A binder for RecQ-mediated genome instability protein 2 has to cover a surface where greasy and charged groups sit side by side. Strands present tryptophan and methionine alongside lysines, while a helical stretch mixes leucines and valines with acids and a histidine. The problem is to bury the nonpolar parts without leaving the polar ones short of partners.

The target sequence is: MAGDAPGPPVKVLAAQLRGAVRGAGGTWLLGRAEAGRAPLRLRAVWMQGTVLEVERGGARGGSARLQDGSGPFTVLGVEEVPKGRPCLSAGKYVMVMGVVRSCSPEPILRAIKMTDLSENPVHKNMWSLEVEDLQRVIP

The starting binder, a 116-residue nanobody, is: QLQLVESGGGLVQAGGSLRLSCTASGSMGPAGWFRQGPGKEREFVAVITASGGSTYYVDSVKGRFTISRDNAKNTLYLQMNSLKSEDTAVYYCAAYEIYGPEFDYWGKGTRVTVSS

Co-folded model of the target and the binder:
């Protein structure tokens, strides 16, 4: 591992990404100045959300619009991940690992992994706490 | 590769108390307890964040069960008070990898029987 290797994916909320600014090398900076801390550098993230709508096909490998409690976000390439198809219906609650493609006006990710979390409501109820908890321990 | 081993199960009278422990072979992310009663599907019981700062419980155990963790010992606890016959189940410890997104690791379970 050398200098600019990205860290593990960071858990984030959609509203946090809307405020991120572009960094070097396809990364994004998530500000933490209100907590007196250096910004987080992101490229890959974990996000969770309820599926609002799905667009199948096309050059982008399908897409889905999701929302967490903080706002909507769009996930591209959902038909190209191994588990994406079981998650592709409105109302499902899903977890996505993805690469941030843009942050404003609405965050856009390209999916790497997707998992259907609908069977256990604990995930939805805990997500914002998990995001805050993980971000607090990242230097 | 994270290994989880539960202990502390047993037979207890209704109204009694029992403390379950789960020792992990390494550091855990968020961690929790699930249970499976006779003839039922496995259900969520309680979860605690990686730091221990926040917890969440299924309604049926709220006020009676307390989840906690000791990160120096890689150990998760479930204090079960005011036990009822419907709490009879095999209790499973489950955990995330330290930076992971979901319950990837599960113990083999410990049996709790609440008699009237």
């Amino acid at each position: 591992m050398a200098g600019d290797a990205p860290g593990p994916p960071v858990k984030v909320l959609a509203a946090q990404l809307r405020g991120a600014v572009r960094g070097a090398g396809g990364t994004w900076l998530l500000g933490r100045a209100e907590a007196g801390r250096a910004p987080l550098r992101l490229r890959a993230v974990w996000m969770q959300g309820t599926v609002l709508e799905v667009e199948r096909g096309g050059a982008r490998g399908g897409s889905a619009r999701l929302q967490d409690g903080s706002g909507p976000f769009t996930v591209l390439g959902v038909e190209e991940v191994p588990k994406g198809r079981p998650c592709l219906s409105a109302g499902k609650y899903v977890m996505v690992m993805g690469v941030v493609r843009s942050c404003s006006p609405e965050p856009i990710l390209r999916a790497i992994k997707m998992t259907d979390l609908s069977e256990n409501p604990v995930h939805k109820n805990m997500w914002s706490l998990e995001v805050e908890d993980l971000q607090r321990v990242i230097p | 590769q994270l290994q989880l081993v539960e202990s502390g199960g047993g037979l207890v009278q209704a109204g009694g108390s029992l403390r379950l422990s789960c020792t992990a072979s390494g550091s855990m992310g968020p961690a929790g307890w699930f249970r499976q009663g006779p003839g039922k599907e496995r259900e969520f019981v309680a979860v605690i964040t990686a730091s221990g700062g926040s917890t969440y419980y299924v309604d049926s155990v709220k006020g009676r069960f307390t989840i906690s963790r000791d990160n120096a010992k890689n150990t998760l606890y479930l204090q079960m008070n005011s036990l009822k016959s419907e709490d009879t189940a095999v209790y499973y410890c489950a955990a995330y990898e330290i930076y992971g997104p979901e319950f990837d690791y599960w113990g083999k379970g410990t049996r709790v029987t609440v008699s009237s």

Every structure and binding effect described here is computed, and none is measured. Numbering runs sequentially along each chain, without an antibody scheme. Each mutant makes one replacement in the best binder so far, the incumbent, and is compared with it.

What happens on changing Pro101 to Tyr, where the proline rests against Trp46 and Met95 on the target's strands? Predicted binding is improved, and the mutant becomes the incumbent. Tyrosine keeps both contacts and reaches target Thr115, while binder Ile98 gains a backbone hydrogen bond to target Lys11 and contact with target Leu134. The larger ring probably covers this patch more fully.

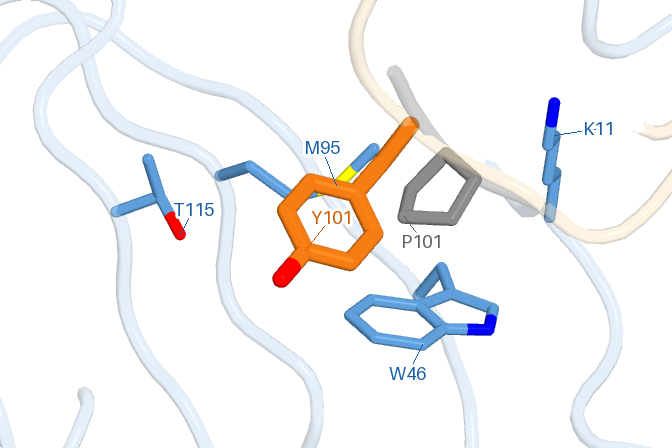
Pro101 to Tyr, with the old side chain gray, the new one orange, and target Lys11, Trp46, Met95 and Thr115 blue. The close-ups each come from a single predicted structure, whose polar contacts are dashed; the description keeps to bonds found in a majority of the models.

How does Phe103 to Asp fare, given that the ring lies against target His123? The calculation disfavors it. The aspartate forms a salt bridge with target Lys83, and new hydrogen bonds reach target Asp133, but the His123 contact goes and binder Tyr96 lets go of target Glu130. The polar gains apparently cannot repay those losses.

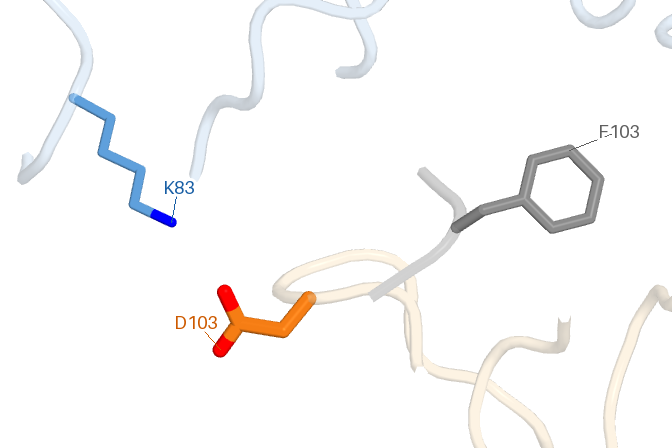
Phe103 to Asp near target Lys83, with the old binder laid onto the new pose.

Binder Thr49 touches the target's helical Leu129 and Asp133, so what does Thr49 to Gln do? Predicted binding is essentially unchanged, and threonine stays. The longer side chain also reaches target Glu130, but binder Val47 and Tyr56 each shed a contact, which suggests an even trade.

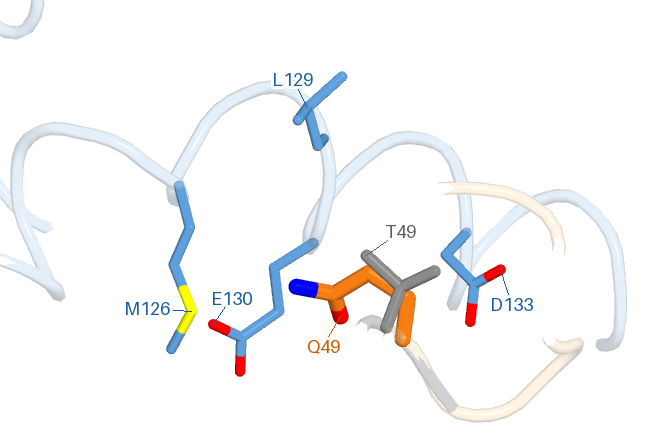
Thr49 to Gln beside target Met126, Leu129, Glu130 and Asp133.

What about Ser51 to Asp, where both backbone and side chain hydrogen-bond to target Asp133? This mutant is predicted to bind far more weakly. It gains a salt bridge to target Arg136, but loses both hydrogen bonds and places a negative charge next to Asp133. Repulsion in place of hydrogen bonding is the likely cost.

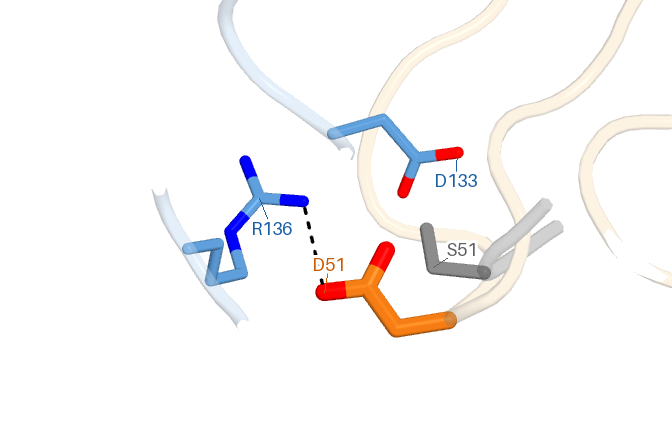
Ser51 to Asp with target Asp133 and Arg136.

Binder Gly100 hydrogen-bonds through its backbone to target Lys11. What comes of Gly100 to Glu? Predicted binding is sharply reduced. The backbone bond survives, no salt bridge appears, and binder Phe103 loses touch with target His123. The contacts do not fully explain so large an effect, though the loop may need glycine's flexibility.

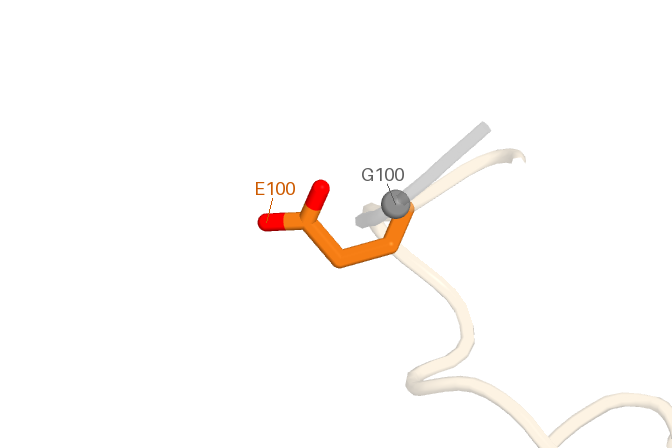
Gly100 to Glu, with no target residue close enough to be drawn.

Where does Tyr96 to Asp lead, when the tyrosine leans on target Glu130 and hydrogen-bonds to it? It is strongly disfavored by the calculation. The mutant cannot be placed on the target with confidence, so its contacts are unknown. Losing the ring and bringing an acid toward Glu130 could both contribute.

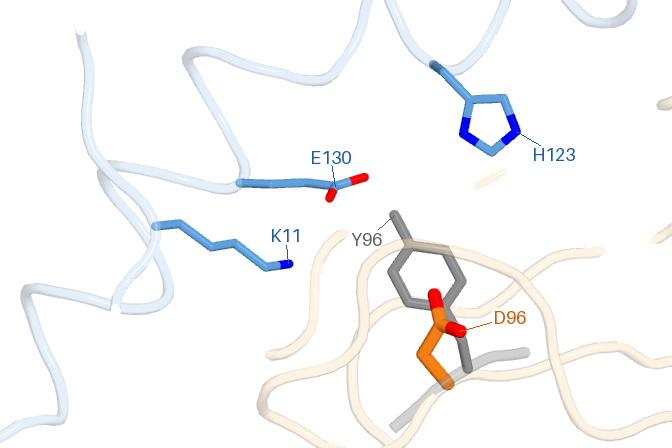
Tyr96 to Asp with target Lys11, His123 and Glu130.

What does Phe103 to Leu do, setting a different hydrophobic group against target His123? Much weaker binding is predicted. Leucine still touches the histidine, but hydrogen bonds vanish between binder Tyr56 and target Asn125, and between binder Ile98 and target Lys11. A flat ring may seat the binder in a way that a branched chain cannot.

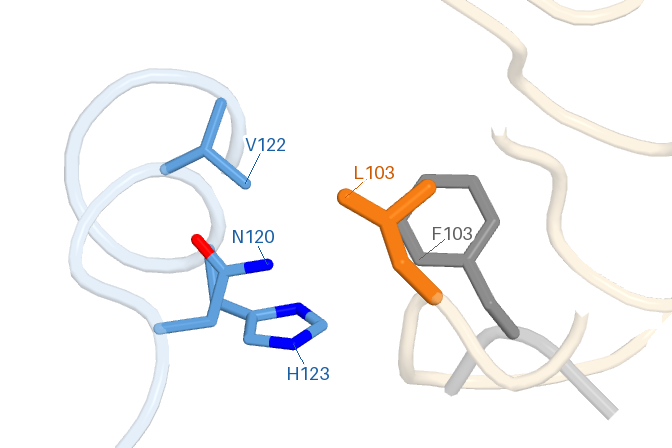
Phe103 to Leu beside target Asn120, Val122 and His123.

And Tyr101 to Asn, replacing the ring that covers target Trp46, Met95 and Thr115? Predicted binding is reduced. Asparagine keeps the first two contacts but misses Thr115, and binder Ile98 loses the interactions that arrived with tyrosine. Reach appears to matter here.

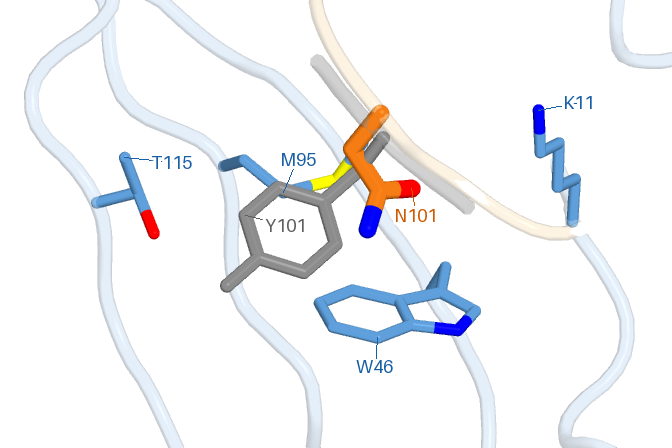
Tyr101 to Asn with target Lys11, Trp46, Met95 and Thr115.

Binder Glu102 touches Leu117 in a target loop. What is the effect of Glu102 to Asp? The mutant is predicted to bind more tightly and takes over as incumbent. Aspartate keeps that contact and also meets target His123, forming a hydrogen bond. With the charge the same, the shorter chain probably positions the carboxylate better.

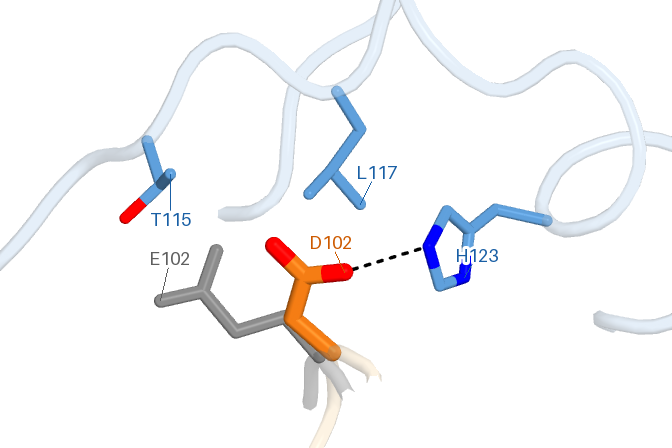
Glu102 to Asp near target Thr115, Leu117 and His123.

How does Tyr101 to Trp compare? In this incumbent the tyrosine touches target Trp46, Met95, Thr115 and Leu117, and hydrogen-bonds to target Lys113, Thr115 and, through the backbone, His123. The calculation disfavors the replacement. Tryptophan keeps the packing but none of those bonds, and binder Asp102 and Phe103 lose hold of His123. Tyrosine's combination of ring and hydroxyl seems to count for more than size alone.

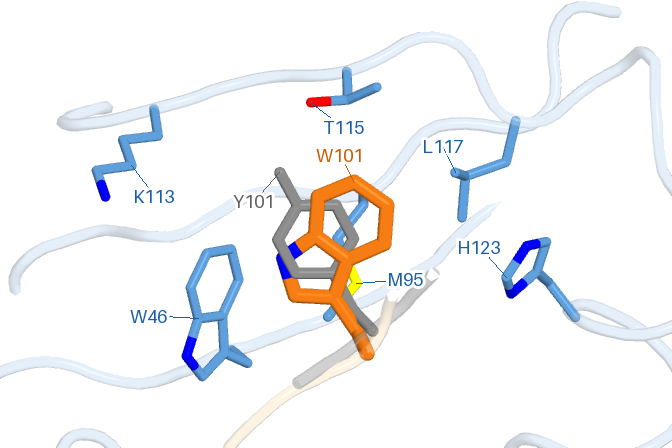
Tyr101 to Trp among target Trp46, Met95, Lys113, Thr115, Leu117 and His123.

What follows from Ala50 to Leu, where the only contact is a backbone hydrogen bond to target Asp133? Predicted binding is improved, giving a new incumbent. Leucine makes that same bond and nothing more. Elsewhere, binder Thr49 gains a hydrogen bond to Asp133 and binder Tyr96 gains one to target His123, while binder Ile98 loses its contacts. Any benefit seems indirect, perhaps a small shift in seating.

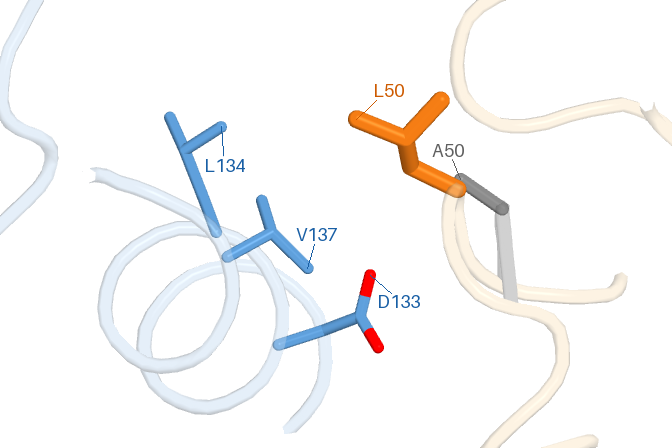
Ala50 to Leu with target Asp133, Leu134 and Val137.

Binder Tyr99 lies against the target's loop residues Pro8 and Pro9, so what happens with Tyr99 to Gly? This mutant is predicted to bind more weakly. Glycine makes no lasting contact, and binder Tyr96 slips off target Glu130. The ring probably supplies useful packing against the prolines, and glycine may also loosen the loop.

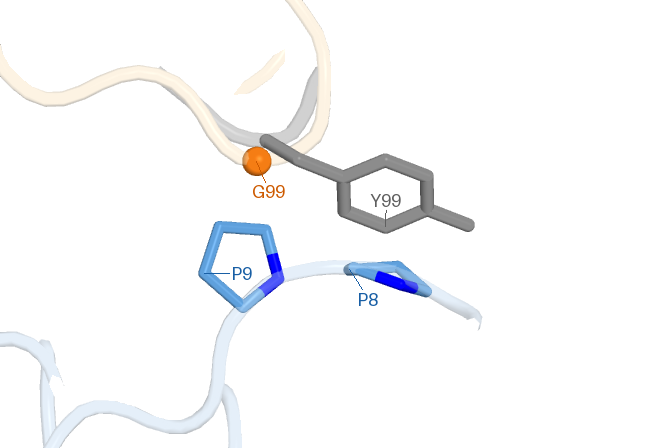
Tyr99 to Gly beside target Pro8 and Pro9.

What about Tyr96 to Thr, now that the tyrosine touches target His123 and Glu130 and hydrogen-bonds to the histidine? Predicted binding is greatly reduced. Threonine finds no consistent partner, and binder Tyr101 and Asp102 lose their respective hydrogen bonds to target Lys113 and His123. Its hydroxyl presumably sits on too short a stalk.

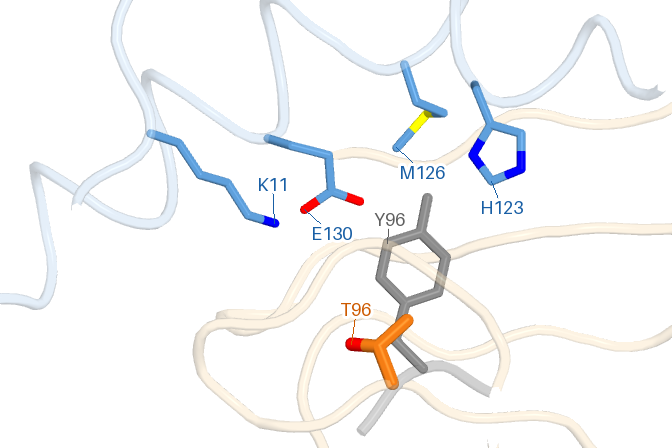
Tyr96 to Thr with target Lys11, His123, Met126 and Glu130.

How does Phe103 to Leu fare in the current incumbent, where the ring touches both target Val122 and His123? Again it is strongly disfavored by the calculation. Leucine retains only the histidine contact. The same result in two backgrounds strengthens the inference that this spot suits a broad aromatic face.

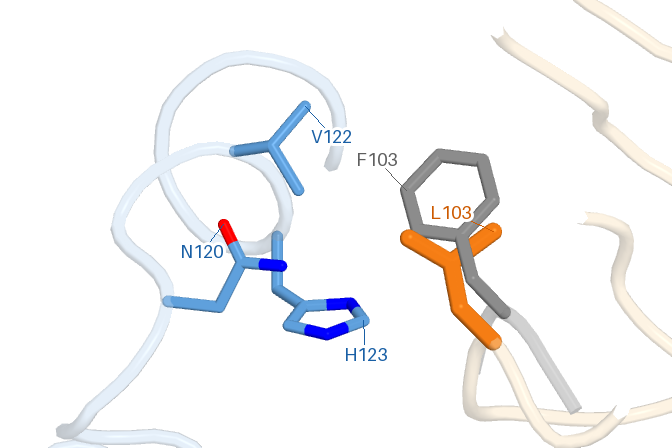
Phe103 to Leu near target Asn120, Val122 and His123.

What does Tyr96 to Gln do at the position that spans target His123 and Glu130? Far weaker binding is predicted. Glutamine hydrogen-bonds to Glu130 but loses the packing and the histidine bond, and binder Tyr101 parts from target Lys113. A polar group alone appears unable to stand in for tyrosine.

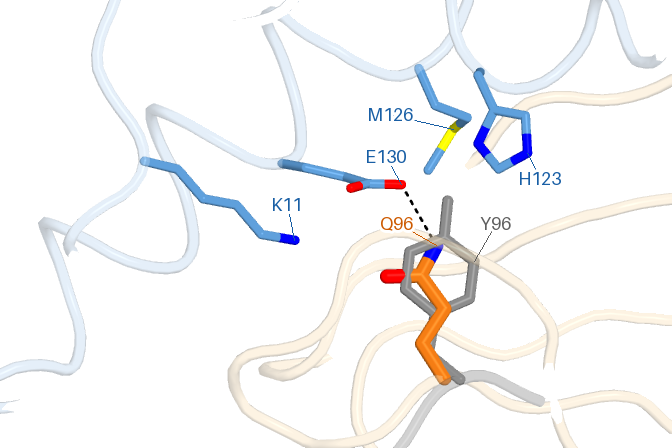
Tyr96 to Gln with target Lys11, His123, Met126 and Glu130.

And Leu50 to Tyr, where leucine offers just its backbone hydrogen bond to target Asp133? Predicted binding is reduced, so leucine stays. Tyrosine keeps the bond and even adds contact with target Val137, so the contacts do not explain the result.

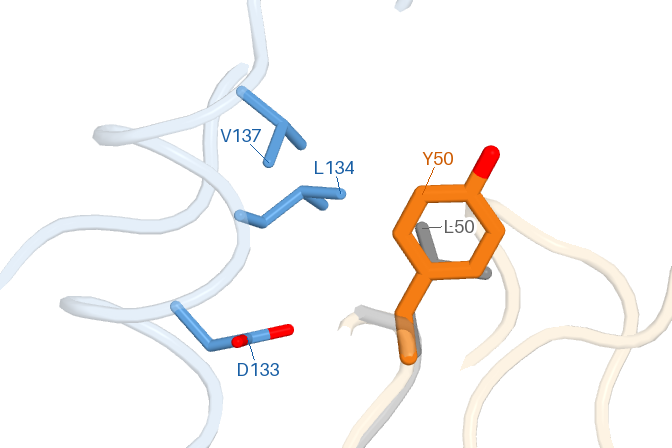
Leu50 to Tyr beside target Asp133, Leu134 and Val137.

The best design overall combines Pro101 to Tyr, Glu102 to Asp and Ala50 to Leu. It is predicted to bind far more tightly than the starting nanobody, and its interface is modelled with confidence.

Its sequence is: QLQLVESGGGLVQAGGSLRLSCTASGSMGPAGWFRQGPGKEREFVAVITLSGGSTYYVDSVKGRFTISRDNAKNTLYLQMNSLKSEDTAVYYCAAYEIYGYDFDYWGKGTRVTVSS

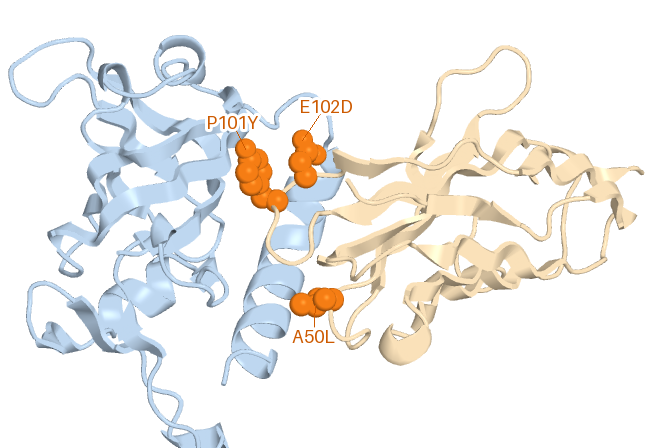
The whole final complex, with the target pale blue, the binder pale orange and the side chains that differ from the start as orange spheres.

The predictions favor a binder whose loop from 96 to 103 brings well-matched aromatic rings to this target. Binder Tyr101 covers target Trp46 and Met95 while hydrogen-bonding to target Lys113 and Thr115. Target His123 is best met by tyrosine at binder position 96, the short acid aspartate at 102 and phenylalanine at 103. Tyrosine at 99 suits the target's prolines, and glycine is preferred to glutamate at 100. At target Asp133, the calculation favors neutral hydrogen-bonding partners, binder Thr49 and Ser51, with leucine between them for reasons that remain unclear.

The replacements to avoid, on these predictions, are those that remove the loop's rings, enlarge binder Tyr101 to tryptophan or put an acid beside target Asp133. A new salt bridge or an extra contact is no guarantee of better predicted binding, especially when it costs existing packing or hydrogen bonds.